Antibody variants against an FeS cluster biogenesis protein

The target was an FeS cluster biogenesis domain-containing protein from Francisellaceae.

Target sequence: MVEVFDPNNSILEVTVAAAKHFEKHLAKDSNNIGIYVGTKLMGCSGLAYDIDFVTQQPADTTVVDQQGLRFFVSNKSMNFLNGLRIDYVKHDFGLYKLEYTNPNESARCGCGESFTV

Starting antibody Fv, with its heavy chain (HC) and light chain (LC) each numbered sequentially: VH: EVQLLESGGGLVQPGGSLRLSCAASGFTISTAYMSWVRQAPGKGLEWVSSIYGLTDITYYADSVKGRFTISRDNSKNTLYLQMNSLRAEDTAVYYCARRSISKPNALNAFDVWGQGTTVTVSS VL: QAVLTQPASLSASPGASASLTCTLRSGLNVADEYIYWYQQKPGSPPQYLLRYKSDSEKQQGSGVPSRFSGSKDASANAGILLISGLQSEDEADYYCMINLGNLKVFGGGTKLTVL

Predicted starting complex, target first:
């Protein structure tokens, strides 16, 4: 077996658990080709991760292949996003959530949904 | 070099069973979206079944639900189609196909096909 | 009623253009769909050509010449494969396909003859 090396794989790490979660969502529309990863403004005065399922490559993105899935990482947010790890883990009250581990975060708000750089 | 090679076709009686194999090389099927597509003699293409690489979620055409089972063995890098309760209308060339997962210009299309294996259901 | 309808055959001259239609049944709107196109030559498996939803939402297959393109005729509820500058090697069967959720539906195919 031969796997294709992706020179951008240091930009984004995605666990098998997160990839399975993403695959379920991609499967809802068979025209989907991958996952957009970016940031968006959050109402508590910070940034939040922005995940979307797309049928074509969004403008101004870099392709990162992980776990056999294609991720489109926002170039506008690249300096912040570089080194991001995405997992899908059991959280408080037994709910499963995407968990983002990013060395470039400075702080998170009390709700845990946004962060500063 | 990415390749798919089907095998296991043959002549079988109505009501019989057959298992098709599709050996993959040049990529890992454990993360790929894989499908079976068939073509009856002189007829068009008909999608049969698909399996997702990570979740093993499967889908079937109505014409084969309950009779056919798609599966894979990741240790052998091989896709299977178990066909039970075969009927004359199942007579076709069966193609194994991969959805593109890494080529920039063939996204989400069946970009790699095997050469097919022939199944004939006849008394 | 078939989900996708293609004419059984079409003929065109070398150097001319061919428009291959793929008509969706009543109840589906071609504007909402990606139309996938495949070429099949005798004795060979199909080959992916392109998919088309709109001029901003389309993808050409790897190595597929730009003389192959997609469009739509909204009034006919049809996807169109346009082949310009026809060459003898374009003689083949052409299939359209759509995704209905996770189900894949092919048209019946059009045999293109280049005379």
């Amino acid at each position: 077996m031969v796997e294709v090396f992706d020179p951008n794989n240091s930009i984004l790490e995605v666990t098998v658990a997160a990839a399975k979660h993403f695959e379920k969502h991609l499967a809802k529309d068979s025209n989907n080709i991958g996952i957009y990863v970016g940031t968006k403004l959050m109402g508590c005065s910070g940034l939040a991760y922005d995940i979307d399922f797309v049928t074509q490559q969004p403008a101004d993105t870099t392709v990162v292949d992980q776990q056999g899935l294609r991720f489109f990482v926002s170039n506008k947010s690249m300096n912040f996003l570089n080194g991001l790890r995405i997992d899908y883990v059991k959280h408080d009250f037994g709910l499963y959530k995407l968990e983002y581990t990013n060395p470039n975060e400075s702080a998170r708000c009390g709700c845990g949904e946004s962060f500063t750089v | 070099e990415v390749q798919l090679l089907e095998s296991g076709g043959g002549l079988v009686q109505p009501g019989g069973s057959l298992r098709l194999s599709c050996a993959a090389s040049g990529f890992t099927i454990s993360t790929a979206y894989m499908s079976w597509v068939r073509q009856a003699p002189g007829k068009g293409l008909e999608w049969v079944s698909s399996i997702y690489g990570l979740t093993d979620i499967t889908y079937y055409a109505d014409s084969v639900k309950g009779r056919f089972t798609i599966s894979r063995d990741n240790s052998k890098n091989t896709l299977y189609l178990q066909m039970n309760s075969l009927r004359a209308e199942d007579t076709a060339v069966y193609y194994c196909a991969r959805r593109s997962i890494s080529k920039p210009n063939a996204l989400n299309a069946f970009d790699v096909w095997g050469q097919g294996t022939t199944v004939t259901v006849s008394s | 009623q078939a989900v996708l309808t293609q004419p059984a055959s079409l003929s065109a001259s070398p150097g001319a253009s061919a428009s291959l239609t793929c008509t969706l049944r009543s109840g589906l709107n071609v504007a909402d769909e990606y139309i996938y196109w495949y070429q099949q030559k005798p004795g060979s498996p199909p080959q992916y050509l392109l998919r088309y939803k709109s001029d901003s939402e389309k993808q050409q297959g790897s190595g597929v010449p730009s003389r192959f393109s997609g469009s739509k005729d909204a009034s006919a509820n049809a996807g169109i494969l346009l082949i310009s500058g026809l060459q003898s090697e374009d003689e083949a069967d052409y299939y359209c396909m759509i995704n209905l959720g996770n189900l894949k539906v092919f048209g019946g195919g059009t045999k293109l003859t280049v005379l």

All structures and outcomes here were predicted by a model rather than measured, and real binding may differ.

Trial 1 applied HC Arg99His/LC Lys58Gly to the starting design, which served as the reference, or running best. The pair was predicted to be strongly deleterious and was dropped. HC Arg99 in CDR-H3 had grazed target Asn32, and LC Lys58 in CDR-L2 had grazed target Gln56, but neither replacement kept a steady contact. HC Asn108 also lost its hydrogen bond to the target Asn31 backbone and its contact with target Ile33, although HC Tyr33 gained contact with target Glu23. The long, positive side chains may have supported neighboring loops, but neither edit could be blamed alone.

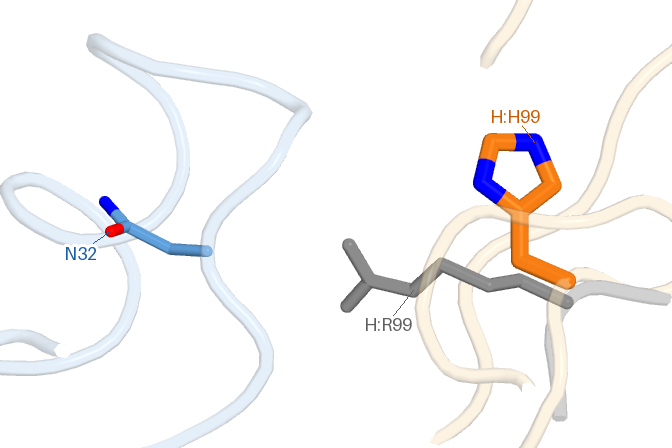
HC Arg99His near target Asn32, with the old side chain in gray, the new one in orange and the target in blue. Each close-up shows one of several predicted models, with close polar atoms joined by dashes; a bond that most other predictions lack is treated as absent in the text.

Trial 2, HC Ser102Leu, was predicted to be neutral, so the reference stood. The backbone of this CDR-H3 residue hydrogen-bonded to target Arg70 with either side chain. Leucine added contact with target Gly68 and Leu69, and HC Tyr33 met target Glu23, but the extra packing brought no clear advantage.

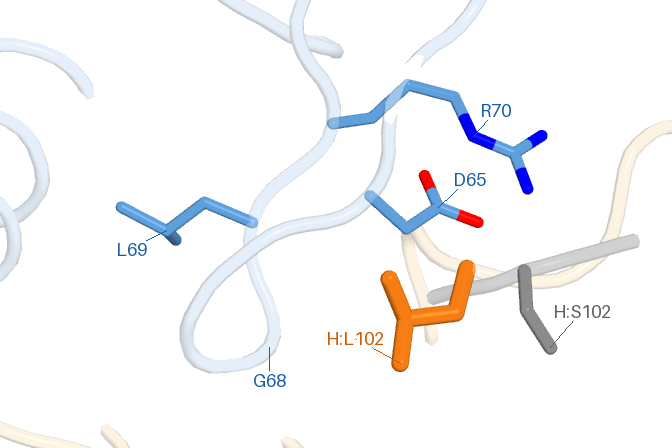
HC Ser102Leu beside target Asp65, Gly68, Leu69 and Arg70.

In trial 3, HC Gly26Met/LC Glu57Gln left the design about as likely to bind, by the model, and was not kept. HC position 26 in CDR-H1 made no lasting target contact in either form. In CDR-L2, LC Gln57 lay against target Gln56 as the glutamate had, and elsewhere HC Tyr52 gained a hydrogen bond to target Ser30. Glutamine has glutamate's length without its charge, which suggested that removing the charge alone did little here.

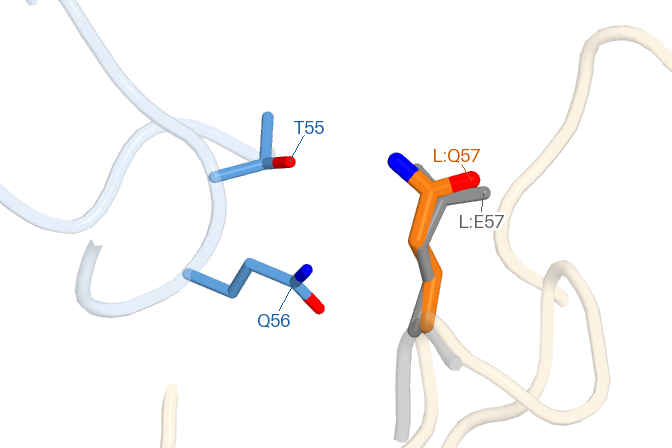
LC Glu57Gln with target Thr55 and Gln56.

Trial 4 combined HC Tyr59Ile/LC Gly101Asn, which was predicted to be deleterious and was set aside. HC Tyr59 in CDR-H2 had brushed target Ala27, a contact the shorter isoleucine lost. In CDR-L3, LC Asn101 kept the glycine's backbone hydrogen bond to target Ser30 and added one between the two backbones. Losing the aromatic ring or the glycine's flexibility may have outweighed that gain, but the contacts did not settle it.

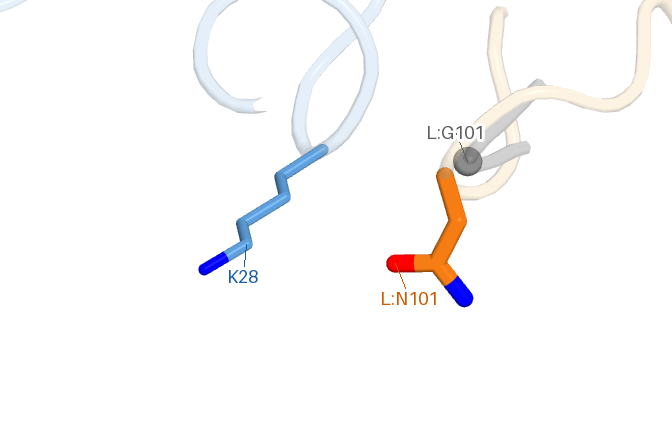
LC Gly101Asn near target Lys28.

Trial 5 tested LC Asn102Thr. By the model, this variant was less likely to bind, and the reference stayed. The CDR-L3 asparagine had hydrogen-bonded to target Ser30 and the backbone of target Ala27. Threonine, shorter and branched, instead rested against target Lys28, and the LC Ser56 backbone lost its bond to target Gln56. In this setting, the new packing apparently did not repay the lost polar contacts.

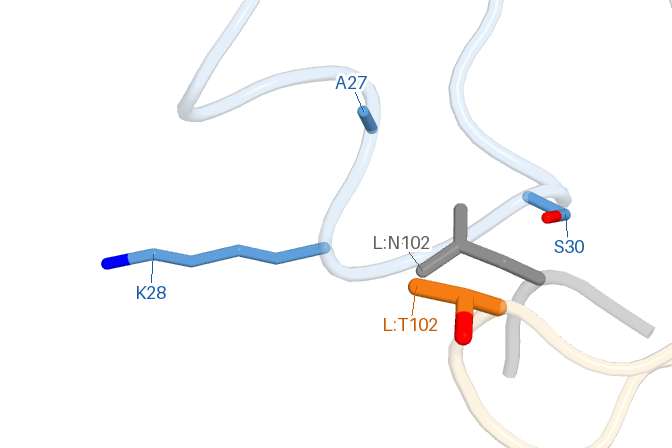
LC Asn102Thr among target Ala27, Lys28 and Ser30.

Trial 6, HC Gly53Pro, was predicted to be beneficial and became the reference. Glycine at this CDR-H2 position had only skimmed Glu23, in a target helix, whereas the proline ring pressed against it. Proline also restricts the backbone, so it may have held the loop in a shape suited to the helix.

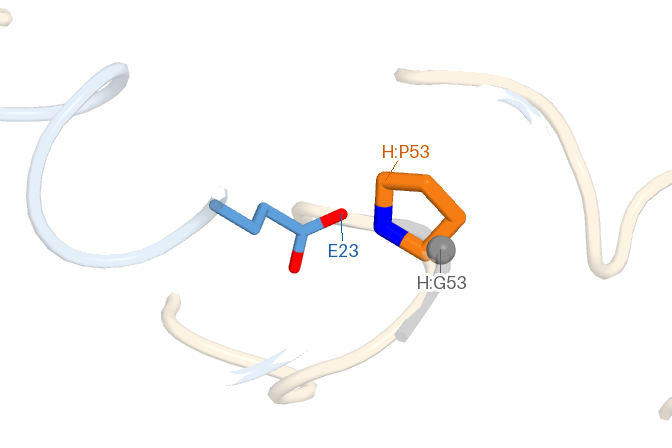
HC Gly53Pro next to target Glu23.

Trial 7 paired HC Ile29Phe/LC Asn102Thr. The result was more likely to bind, by the model, and both edits were carried forward. HC position 29 in CDR-H1 had no steady target contact before or after. In the current reference, LC Asn102 only grazed target Ala27, Lys28 and Ser30, so there was less to lose than in trial 5. Threonine leaned on target Lys28 and bonded to target Ser30 through its own backbone.

Elsewhere, HC Thr31 gained contact with target Gly68, and HC Tyr59 hydrogen-bonded to the target Ala27 backbone. Bonds from HC Asn108 to target Asn32 and from LC Tyr36 and LC Arg51 to target Asn31 disappeared. Phenylalanine may have helped by shaping its loop from within, or threonine may have suited the altered interface. The trial did not separate these possibilities.

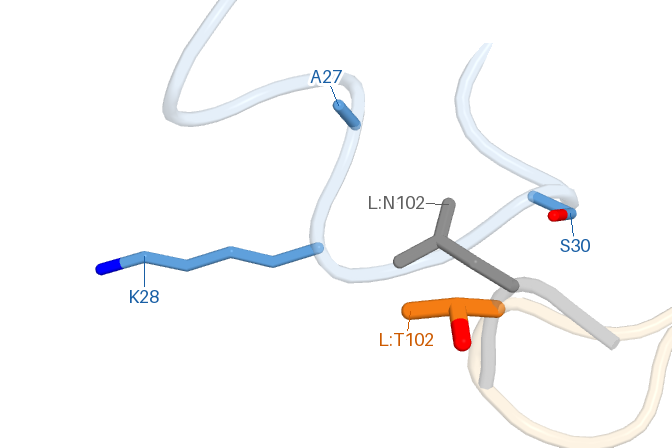
LC Asn102Thr with target Ala27, Lys28 and Ser30.

In trial 8, HC Ser102Leu/LC Glu57Asn was predicted to be beneficial and gave a new reference. HC Leu102 kept the backbone bond to target Arg70 and now also lay against that residue, whose long aliphatic stem can suit a nonpolar neighbor. LC Asn57 retained contact with target Gln56 and added a hydrogen bond, a natural pairing for two amides. HC Thr55 reached target Lys24 and HC Leu107 reached target Ile33, while HC Asn108 lost its bond to the target Asn31 backbone. Leucine alone had been neutral in trial 2, which hinted at a role for the asparagine, but the background had since changed.

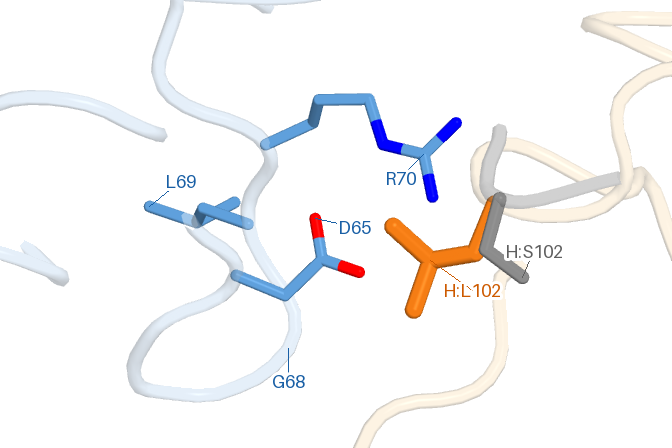
HC Ser102Leu with target Asp65, Gly68, Leu69 and Arg70.

For trial 9, HC Lys103Asp, the prediction was neutral and the edit was not retained. Neither side chain at this CDR-H3 position engaged the target steadily, which probably explained why reversing the charge was tolerated. HC Asn108 gained bonds to the backbone of target Asn31 and Asn32 but left target Ile33, and LC Asn57 lost its bond to target Gln56.

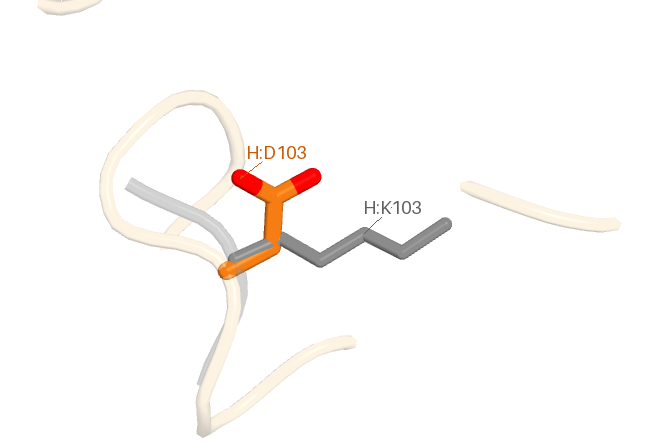
HC Lys103Asp, with no target residue close enough to draw.

Trial 10 introduced LC Leu103Tyr, which was predicted to be neutral and left the reference unchanged. Both side chains at this CDR-L3 position made only glancing contact with target Ser30, so the larger ring seemed to find nothing more to engage. HC Leu107 lost contact with target Ile33 at no evident cost.

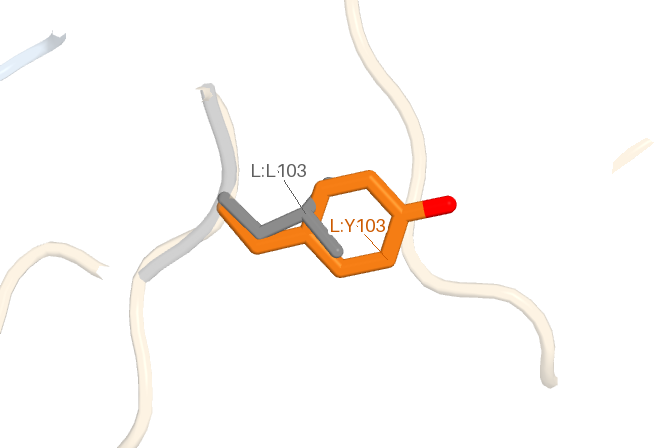
LC Leu103Tyr, with no target residue near enough to show.

Trial 11 made HC Thr55Lys/LC Asn57Thr. The model rated this variant far less likely to bind, and it was discarded. HC Thr55 in CDR-H2 had nestled against target Lys20, Glu23 and Lys24, bonding to Glu23 through both backbone and side chain, while LC Asn57 had bonded to target Gln56. The variant could not be placed reliably on the target, so its contacts were unknown. A lysine beside the target's lysines could plausibly have been repelled, although the LC edit may also have contributed.

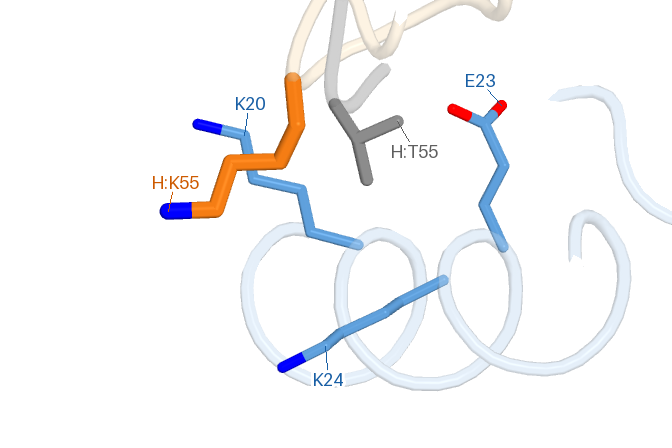
HC Thr55Lys, with the variant laid onto the earlier design's pose, near target Lys20, Glu23 and Lys24.

Trial 12, HC Pro53Gly/LC Asn57Glu, restored two starting residues. It was predicted to be deleterious and was not adopted. Glycine again only skimmed target Glu23, and glutamate touched target Gln56 without the hydrogen bond. HC Leu54 lost target Lys20, HC Ile57 lost target Ala27, and LC Thr102 lost its bond to target Ser30. New contacts from HC Tyr33 and HC Asn108 apparently did not compensate. This agreed with trial 6 on the value of proline, without isolating the asparagine's share.

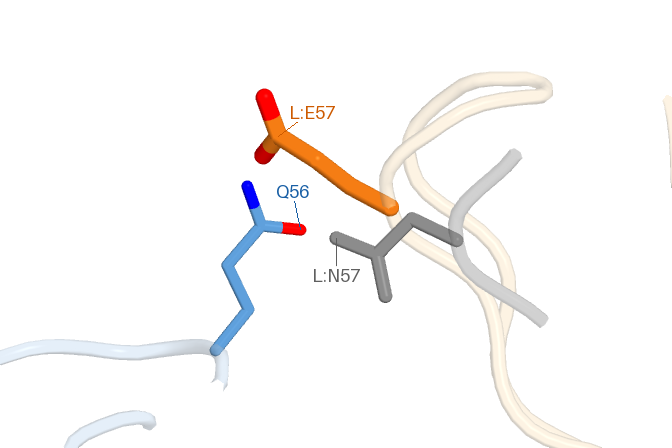
LC Asn57Glu beside target Gln56.

In trial 13, HC Thr55Arg/HC Leu102Tyr was predicted to be strongly deleterious, so the reference held. HC Arg55 kept the backbone bond to target Glu23 but lost the side-chain bond and the packing there, while still lying against target Lys20 and Lys24. HC Tyr102 preserved the contacts with target Arg70 and reached target Asp65. HC Pro53 lost its hold on target Glu23, as did HC Leu107 on target Ile33. As in trial 11, a long positive side chain seemed ill suited to the lysine-bearing helix, though tyrosine's bulk could not be ruled out.

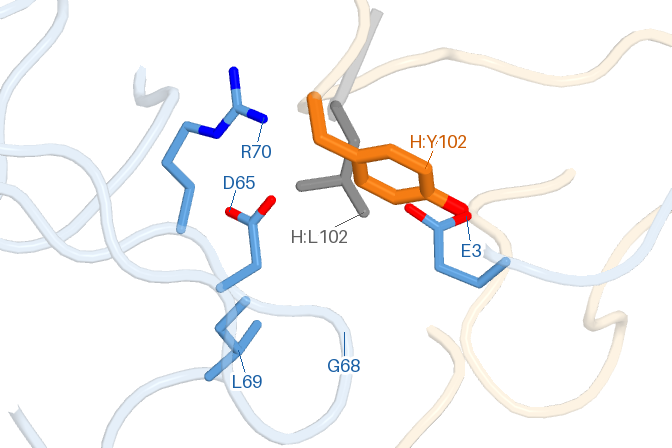
HC Leu102Tyr with target Glu3, Asp65, Gly68, Leu69 and Arg70.

Trial 14 tested LC Asn57Asp, which made the design far less likely to bind, by the model, and was rejected. Aspartate lost both the hydrogen bond and the packing with target Gln56. HC Tyr59 and LC Tyr34 also lost bonds to the backbones of target Ala27 and Thr55, respectively, and HC Asn108 left target Ile33. Aspartate resembles asparagine in shape but is charged, and its side chain cannot donate a hydrogen bond. Since glutamate had kept the packing and glutamine had brought no evident gain, the trouble was probably a short side chain lacking a donor, rather than charge alone.

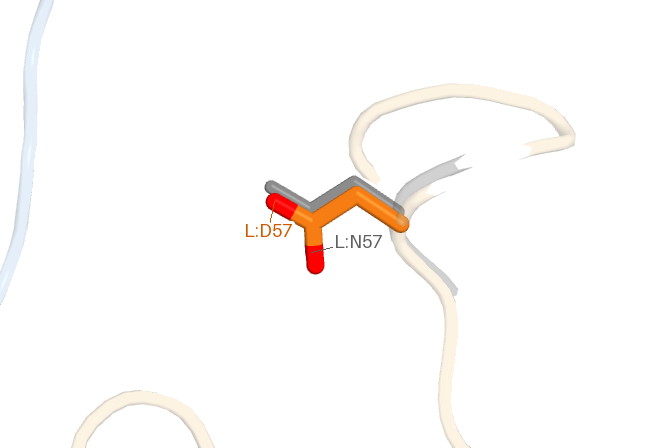
LC Asn57Asp, with the old binder laid onto the new pose and no target residue close enough to draw.

The best design overall came from trial 8 and carried HC Ile29Phe/HC Gly53Pro/HC Ser102Leu/LC Glu57Asn/LC Asn102Thr. By the model, it was far more likely to bind than the start, and its interface was predicted with confidence.

Final sequence: VH: EVQLLESGGGLVQPGGSLRLSCAASGFTFSTAYMSWVRQAPGKGLEWVSSIYPLTDITYYADSVKGRFTISRDNSKNTLYLQMNSLRAEDTAVYYCARRSILKPNALNAFDVWGQGTTVTVSS VL: QAVLTQPASLSASPGASASLTCTLRSGLNVADEYIYWYQQKPGSPPQYLLRYKSDSNKQQGSGVPSRFSGSKDASANAGILLISGLQSEDEADYYCMINLGTLKVFGGGTKLTVL

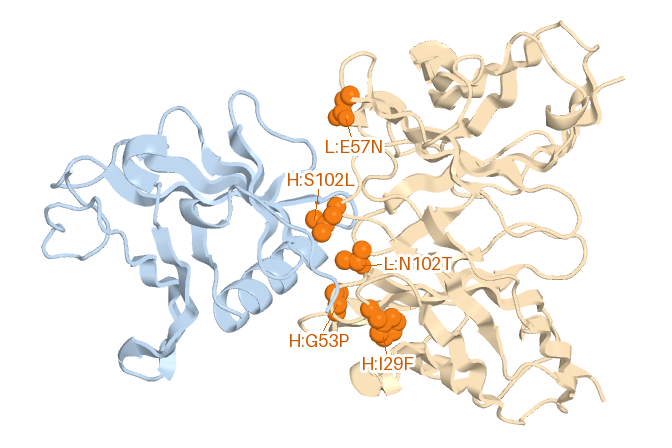
The whole final complex, with the target in pale blue, the binder in pale orange and side chains that differ from the start as orange spheres.

Against this target, the predictions favored a CDR-H2 fitted closely to the helix around target Glu23, through HC Tyr52, HC Pro53, HC Leu54, HC Thr55 and HC Ile57. Proline outperformed glycine at HC 53, and a small hydrogen-bonding threonine appeared to suit HC 55. In CDR-H3, the backbone of HC 102 held target Arg70 with every side chain tried, and leucine was at least tolerated, while HC Leu107 and HC Asn108 covered target Ile33.

The favored light chain met the target's polar loops with neutral hydrogen-bonding groups: LC Asn57 at target Gln56, LC Tyr34 at target Thr55, LC Asn99 at target Asn31, and the backbones of LC Gly101 and LC Thr102 at target Ser30. That threonine was favored only alongside other edits. The predictions argued most directly against aspartate at LC 57. On the weaker evidence of paired edits, they also disfavored lysine or arginine at HC 55, and replacing HC Arg99 together with LC Lys58, or HC Tyr59 together with LC Gly101.